Nanobody substitutions against a Streptomyces DUF3562 protein

The target was a DUF3562 domain-containing protein from Streptomyces: MLIEPDEDVAIDHLTDHLKTSYSDNRTPSEIEIAVDIARSFFKGFPIRTYVPVLVERRARRILSKDSGRTSTATEPVTDRLRHV

The starting binder was a 125-residue nanobody: EVQLLESGGGLVQPGGSLRLSCAASGFTLSDYDMSWVRQAPGKGPEWVSGISASGLFTYYARSVKGRFTISRDNSKNTLYLQMNSLRAEDTAVYYCARADPYSEPFFELDSLDYRGQGTLVTVSS

Modelled complex:
């Protein structure tokens, strides 16, 4: 096999998890598409160790957007690390 | 409103163990990537460990890998850091922190949007 087993296994587990987590709002096909889009975004990323968590983060963002909320740059009021 | 409250710090001897807790409120812990960050006296912040929103993926700084374990309990909305084989260089204020969901890469300190007040861990004879 020419596929990188740990990354492919991790993405398969992620996909199964998302199918459970979003089962009320999304079809399995929609979830697979979101994961594929997210994975494609990182195909050229040089550090592969973090790709699964980056794919997860991006896929969750994709799956949350089509509920009518567009929040591409909207954040809570940010108080980065210096907040007490 | 988002709040993170760390607890479980204290004074321990080298080789000892400690379990830190982080109670989250105002958001569902399992919707976000979460991290532990520490800051030793007189030093800048250092990323320690992270867990993905799904809980499927955990990551560790090289300095703590094999000694520390990140975990969480979704029913309690609480993040944990089990620290074993503690060393003097682990002395720091430990913070749990939430990742900004729009930030890539995962482990940059500037990508964290909220943290708690911290809990002090002192490793000393």
């Amino acid at each position: 096999m020419l596929i990188e087993p740990d990354e492919d296994v991790a993405i398969d587990h992620l996909t199964d998890h998302l199918k459970t987590s979003y089962s009320d709002n999304r079809t399995p096909s929609e979830i697979e598409i979101a994961v594929d889009i997210a994975r494609s975004f990182f195909k050229g990323f040089p550090i592969r160790t973090y790709v699964p968590v980056l794919v997860e983060r991006r896929a969750r963002r994709i799956l949350s957007k089509d509920s009518g909320r567009t929040s591409t740059a909207t954040e809570p009021v940010t108080d980065r690390l210096r907040h007490v | 409103e988002v709040q993170l409250l760390e607890s479980g710090g204290g004074l321990v001897q080298p080789g000892g163990s400690l379990r830190l807790s982080c109670a989250a409120s105002g958001f569902t812990l399992s919707d976000y990537d979460m991290s532990w960050v520490r800051q030793a006296p007189g030093k800048g912040p250092e990323w320690v460990s992270g867990i993905s929103a799904s809980g499927l993926f955990t990551y560790y700084a090289r300095s703590v890998k094999g000694r520390f374990t990140i975990s969480r309990d979704n029913s309690k909305n609480t993040l944990y850091l089990q620290m074993n084989s503690l060393r003097a260089e682990d002395t720091a204020v430990y913070y749990c922190a939430r990742a900004d969901p729009y930030s890539e890469p995962f482990f940059e300190l500037d990508s964290l949007d909220y943290r708690g007040q911290g809990t002090l861990v002192t490793v000393s004879s």

Numbering was sequential along each chain, not by an antibody scheme. All structures and effects on binding were computed, and none was tested experimentally.

The site lay on the target's helices, where a hydrophobic patch adjoined Glu56 and a run of arginines. In the binder's CDR2 loop, Ser52, Ala53 and Ser54 hydrogen-bonded to target Glu56, while Leu56, Phe57 and Tyr59 covered target Ala10, His13, Leu14, His17, Tyr50, Pro52 and Val53. From CDR1, Asp33 paired with target Arg57. CDR3 met target Tyr50, Val53, Arg57, Arg58 and Arg61. Each mutant was made from and compared with the incumbent, the best design up to that point.

In models of the complex, the mutant with alanine 53 to asparagine in CDR2 bound far less favorably than the starting design, which remained the incumbent. Alanine had rested against target Arg60, with its backbone hydrogen-bonded to target Glu56. The mutant could not be placed reliably, so a lack of room for the larger amide side chain was only an inference.

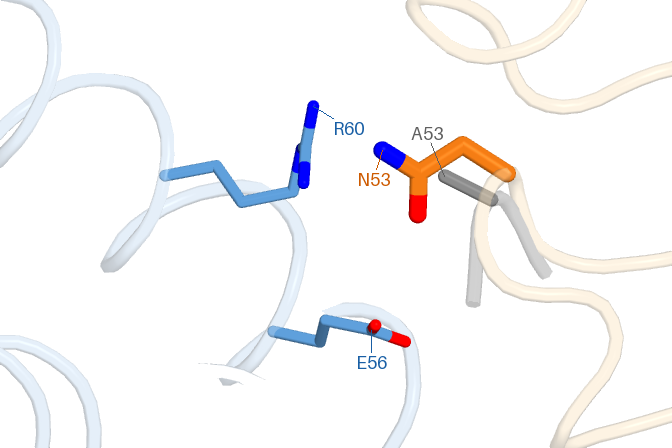
Alanine 53 to asparagine, with the old side chain in gray, the new one in orange, and target Glu56 and Arg60 in blue. These views use one predicted model apiece and draw its polar contacts as dashes; the discussion ignores those that don't recur across predictions.

When leucine 109 to aspartate was introduced into CDR3, predicted binding improved, and this mutant became the incumbent. Neither residue made a lasting contact with the target, but the binder shifted and its neighboring Asp110 gained a salt bridge to target Arg57. The benefit was presumably indirect, through loop positioning or extra negative charge near an arginine-rich surface.

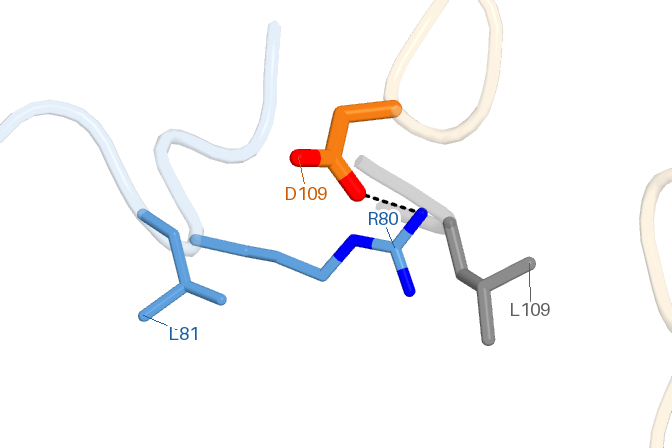
Leucine 109 to aspartate, shown with target Arg80 and Leu81.

With proline 105 to serine introduced in CDR3, the computed affinity rose sharply, and the substitution was carried forward. Proline had only grazed target Leu54 and Arg57, whereas serine made a backbone hydrogen bond to that arginine. In the shifted pose, binder Glu104 lay against target Phe41, and binder Phe106 against target Val53. Binder Tyr59 and Phe107 lost their respective contacts with target Thr49 and Val53, and the Asp110 salt bridge disappeared. Removing the proline ring probably let the backbone settle into a better fit.

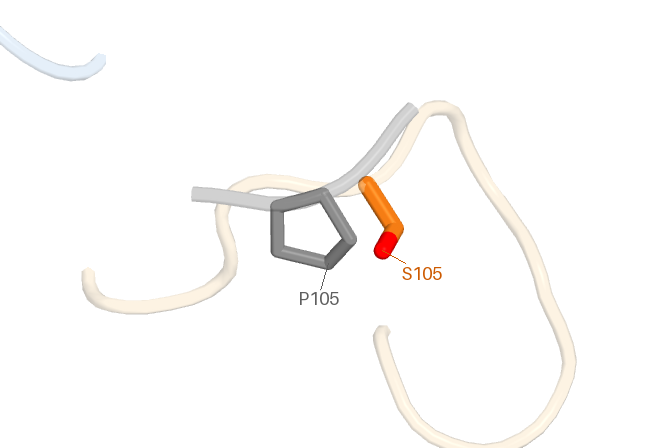
Proline 105 to serine, with no target residue near enough to be drawn.

As for aspartate 33 to glycine in CDR1, predicted binding suffered greatly, and the incumbent stood. Aspartate had touched target Val53 and formed a salt bridge with target Arg57, while glycine held no stable contact. Those interactions apparently outweighed the cost of sitting near the like charge of target Glu56, although glycine may also have loosened the loop.

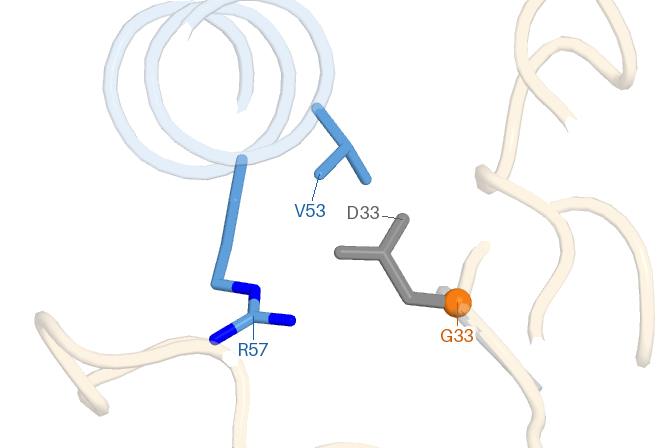
Aspartate 33 to glycine, shown with target Val53 and Arg57.

Under serine 52 to arginine in CDR2, modeled affinity went down steeply, and the mutant was dropped. Serine had sat against target Val53 and hydrogen-bonded to target Glu56. No trustworthy pose emerged with arginine. Although its charge might have complemented the glutamate, the long side chain probably did not fit.

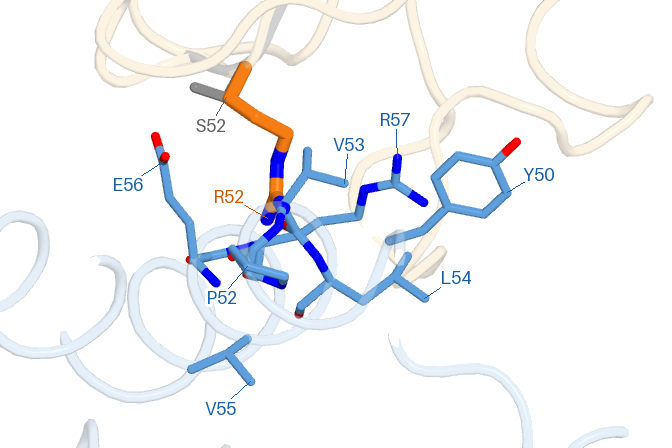
Serine 52 to arginine, laid onto the earlier design's pose, with target residues including Val53, Glu56 and Arg57.

For predicted binding, serine 103 to glutamate in CDR3 was harmful, and it was not kept. The backbone hydrogen bond to target Arg57 survived, but other contacts were rearranged. Binder Leu56 left target His17, and binder Phe107 replaced Phe106 against target Val53. New contacts from binder Tyr59 to target Thr49 and from binder Glu108 to target Tyr50 evidently did not compensate.

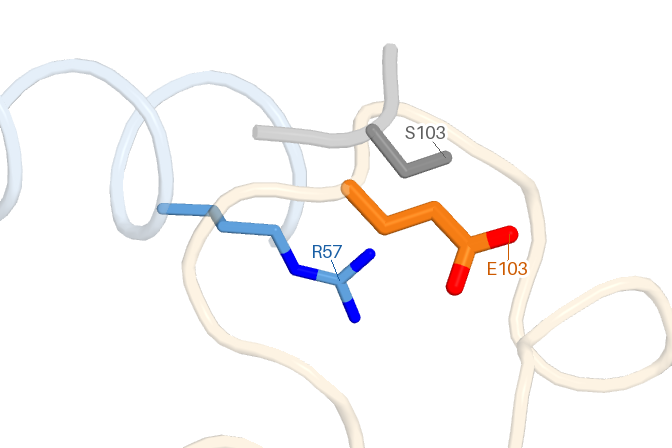
Serine 103 to glutamate, shown with target Arg57.

In the modeled complex, the mutant with alanine 53 to leucine bound far less favorably than the incumbent and was set aside. Where alanine had met target Glu56 and Arg60, leucine gave no dependable binding arrangement. A nonpolar side chain thus fared like the polar asparagine, suggesting that size was the difficulty.

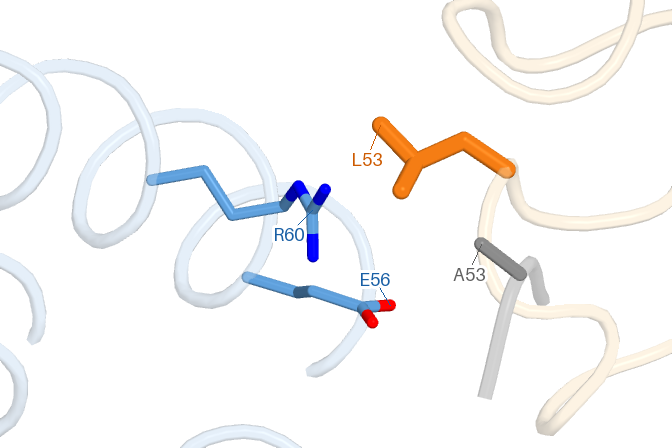
Alanine 53 to leucine, shown with target Glu56 and Arg60.

When serine 103 to aspartate was introduced into the incumbent, computed binding declined severely, so serine stayed. The pose moved, yet the backbone hydrogen bond to target Arg57 persisted, and the contacts did not explain the size of the loss. Both acidic residues had fared worse than serine despite the nearby arginine.

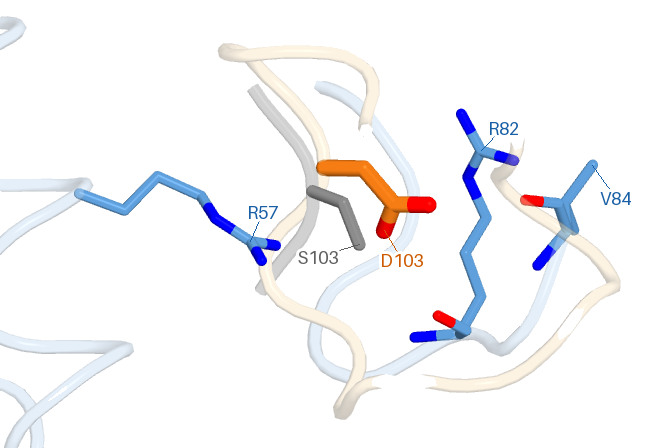
Serine 103 to aspartate, shown with target Arg57, Arg82 and Val84.

With alanine 53 to tyrosine introduced, predicted affinity fell sharply, and the incumbent was retained. Tyrosine hydrogen-bonded to target His17 and lay against target His17, Glu56 and Arg60, while binder Asp31 gained a backbone hydrogen bond to that arginine. However, the binder moved, losing the backbone hydrogen bonds from its positions 53 and 54 to target Glu56 and from its Pro101 to target Arg61. The ring seemed to displace the loop, consistent with all three larger replacements doing poorly.

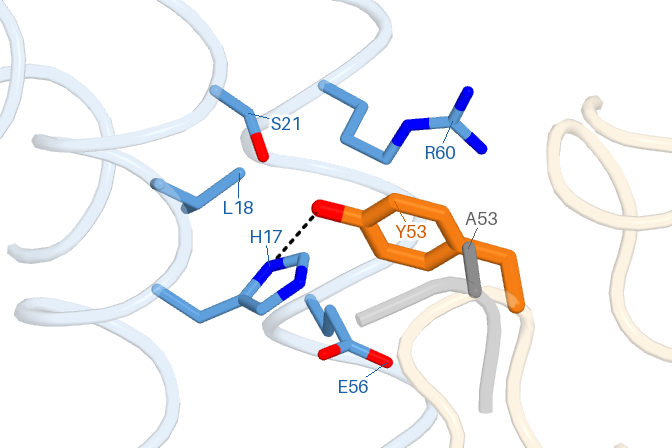
Alanine 53 to tyrosine, shown with target His17, Leu18, Ser21, Glu56 and Arg60.

In the case of aspartate 100 to lysine in CDR3, modeled binding suffered, and the substitution was discarded. Either residue only brushed target Arg57, but with lysine the pose changed and binder Pro101 lost its backbone hydrogen bond to target Arg61. A positive charge may have been unwelcome near the target's arginines even without close contact.

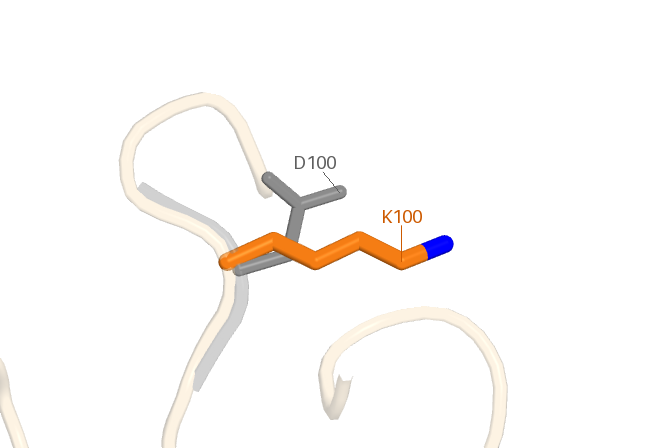
Aspartate 100 to lysine, with the old binder laid onto the new pose and no target residue near enough to be drawn.

Under phenylalanine 57 to arginine in CDR2, expected affinity went far down, leaving the incumbent in place. The phenyl ring had covered the nonpolar patch of target Ala10, Leu14, Pro52 and Val53. The mutant's position on the target was uncertain, plausibly because that patch offered nothing to offset burying a charge.

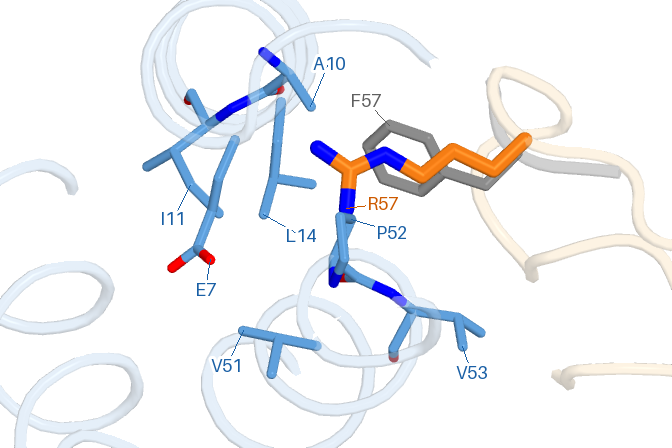
Phenylalanine 57 to arginine, laid onto the earlier design's pose, with target residues including Ala10, Leu14, Pro52 and Val53.

For computed binding, glutamate 104 to aspartate in CDR3 was beneficial, and this mutant became the incumbent. Aspartate preserved the salt bridges to target Arg58 and Arg61 and the contact with target Phe41, and it also reached target Phe42. Binder Tyr59 gained a hydrogen bond to the backbone of target Thr49, while binder Leu56 lost contact with target Leu14. An acid shorter by one methylene may have drawn the loop closer without sacrificing charge pairing.

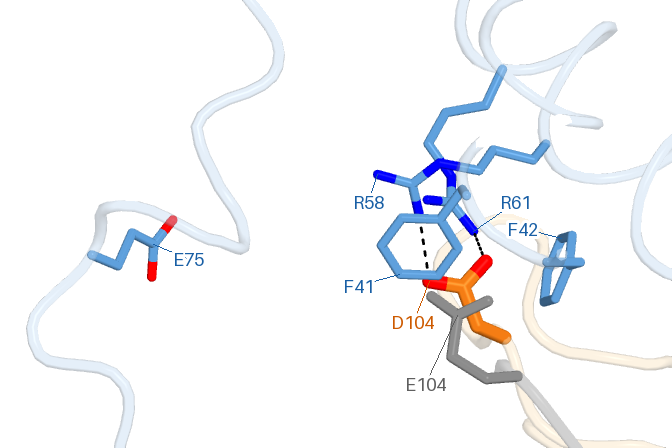
Glutamate 104 to aspartate, shown with target Phe41, Phe42, Arg58, Arg61 and Glu75.

In models of the complex, the mutant with phenylalanine 106 to tryptophan in CDR3 bound less favorably than the incumbent and was dropped. Phenylalanine had spanned target Tyr50 and Val53, whereas tryptophan met only Tyr50. Binder Phe57 picked up contact with target Val53, but binder Tyr59 lost its hydrogen bonds to the backbone of target Thr49 and Val53. The larger ring probably disturbed the neighboring fit.

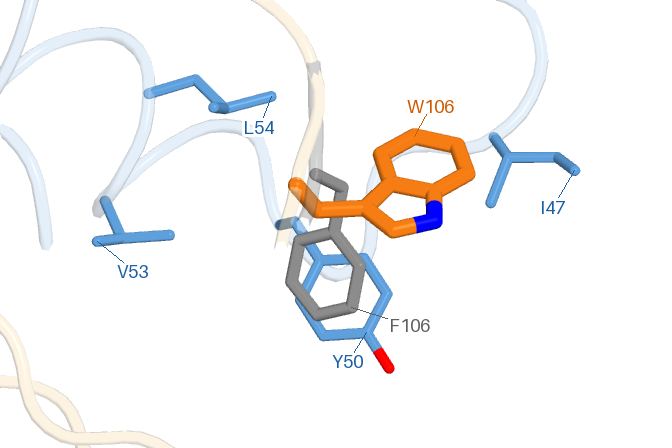
Phenylalanine 106 to tryptophan, shown with target Ile47, Tyr50, Val53 and Leu54.

When phenylalanine 106 to lysine was introduced, predicted binding declined, and phenylalanine was kept. Lysine also touched target Tyr50 and missed target Val53. Binder Phe107 gained contact with that tyrosine, and binder Tyr59 traded its hydrogen bond to target Thr49 for simple packing. Together, the two mutants suggested that a phenyl ring had the better shape for spanning this surface.

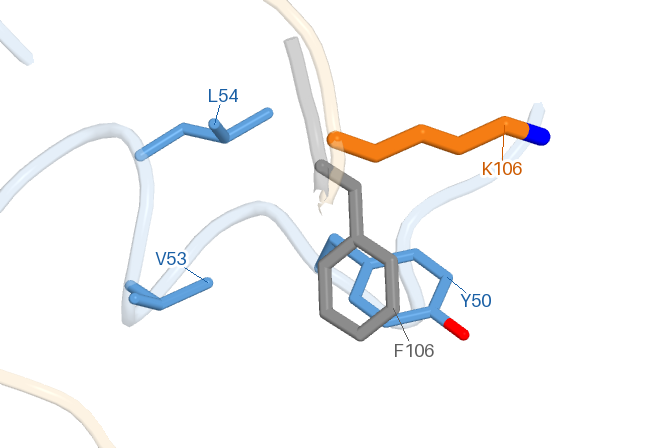
Phenylalanine 106 to lysine, shown with target Tyr50, Val53 and Leu54.

With phenylalanine 57 to valine introduced, modeled affinity fell, and the incumbent stood. Valine made no lasting contact where the ring had covered target Ala10, Leu14 and Pro52. The shifted pose brought binder Asp33 against target Val53 and binder Leu56 against target Leu14, but binder Ser52 and Ala53 lost their hydrogen bonds to target Glu56. Valine was apparently too short to fill the patch and hold CDR2 in place.

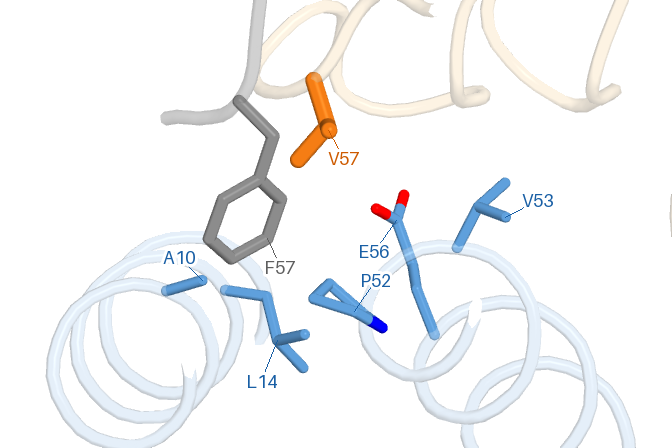
Phenylalanine 57 to valine, shown with target Ala10, Leu14, Pro52, Val53 and Glu56.

As for aspartate 104 to phenylalanine, predicted binding suffered heavily, and aspartate stayed. The ring still touched target Phe41, but the contact with target Phe42 and the salt bridges to target Arg58 and Arg61 were gone. As the pose moved, binder Pro101 and Tyr102 lost their backbone hydrogen bonds to target Arg61, and binder Tyr59 lost its bond to target Thr49. Added packing by binder Leu56, Phe57 and Phe107 did not make up the difference, suggesting that the acid anchored CDR3.

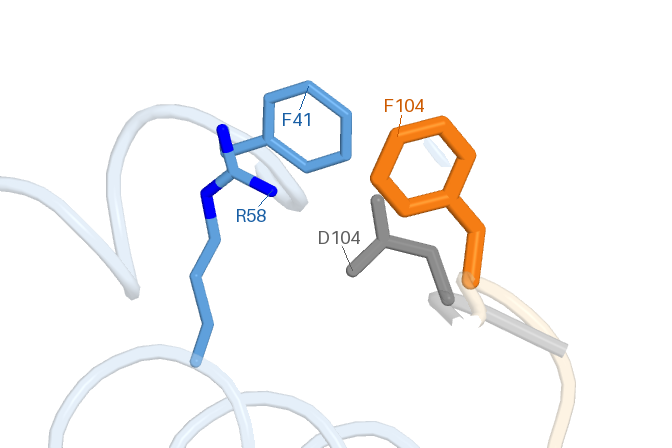
Aspartate 104 to phenylalanine, with the old binder laid onto the new pose, shown with target Phe41 and Arg58.

Under proline 101 to threonine in CDR3, computed affinity went down, and the mutant was set aside. The backbone hydrogen bond to target Arg61 remained, but the binder shifted and its Tyr59 lost the hydrogen bond to target Thr49. Unlike the proline at binder position 105, this one may have supported a useful loop shape.

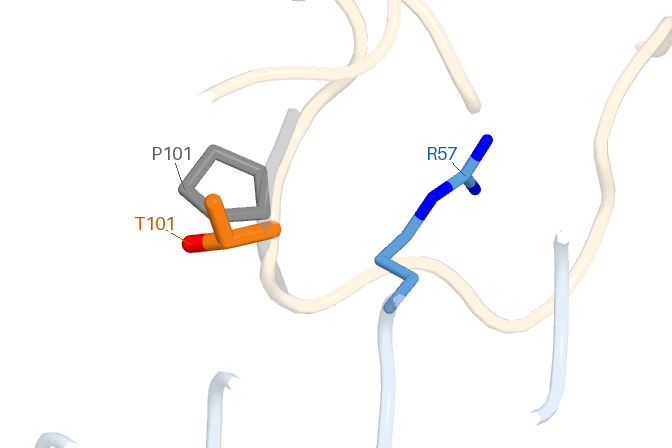
Proline 101 to threonine, shown with target Arg57.

For predicted binding, phenylalanine 57 to isoleucine was very harmful, and it was not kept. Isoleucine touched target Pro52 and Val53 but gave up target Ala10 and Leu14. Binder Ser52 left target Val53 and, along with binder Ala53, lost its hydrogen bond to target Glu56. A branched aliphatic side chain again seemed unable to replace the ring, though the contacts did not explain why isoleucine cost more than valine.

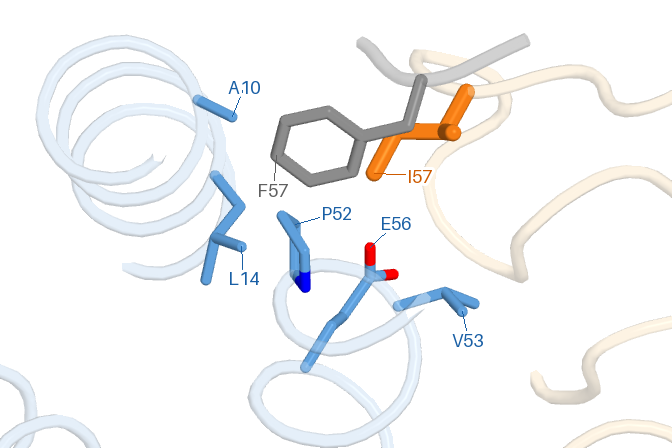
Phenylalanine 57 to isoleucine, shown with target Ala10, Leu14, Pro52, Val53 and Glu56.

The best design in the series combined leucine 109 to aspartate, proline 105 to serine and glutamate 104 to aspartate. Its interface was modeled with confidence, and it was predicted to bind far better than the starting design.

Its sequence was: EVQLLESGGGLVQPGGSLRLSCAASGFTLSDYDMSWVRQAPGKGPEWVSGISASGLFTYYARSVKGRFTISRDNSKNTLYLQMNSLRAEDTAVYYCARADPYSDSFFEDDSLDYRGQGTLVTVSS

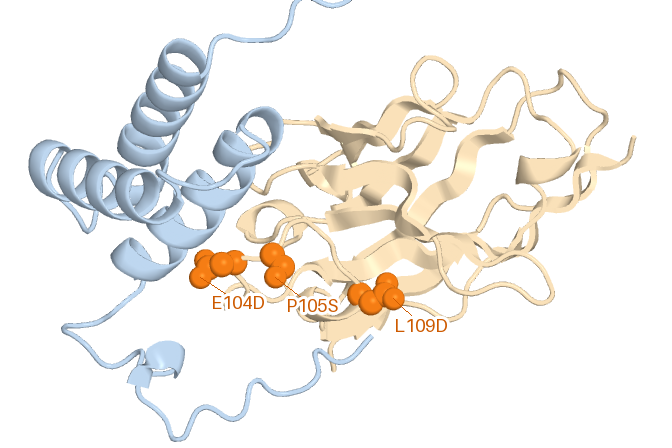
The whole final complex, with the target in pale blue, the binder in pale orange, and side chains that differ from the start as orange spheres.

The predictions favored a binder with small CDR2 residues, Ser52, Ala53 and Ser54, gathered around target Glu56. Enlarging binder position 52 or 53 was strongly disfavored. Phenylalanine was preferred over every alternative tried at binder position 57, against target Ala10, Leu14 and Pro52, and at binder position 106, against target Tyr50 and Val53. Binder Asp31, Ser54, Leu56, Tyr59 and Tyr102 also contributed contacts but were never varied.

Toward the target's arginines, the predictions favored acids that formed salt bridges, with binder Asp33 at target Arg57 and the short binder Asp104 at target Arg58 and Arg61. They also favored CDR3 backbone hydrogen bonds to target Arg57 and Arg61, made with proline at 101 and serines at 103 and 105, and an aspartate outside the contact surface at 109. The changes to avoid in the binder were removing the acid at 33 or 104, reversing the charge at 100, and adding an acid at 103, where a nearby arginine was not enough to make negative charge favorable.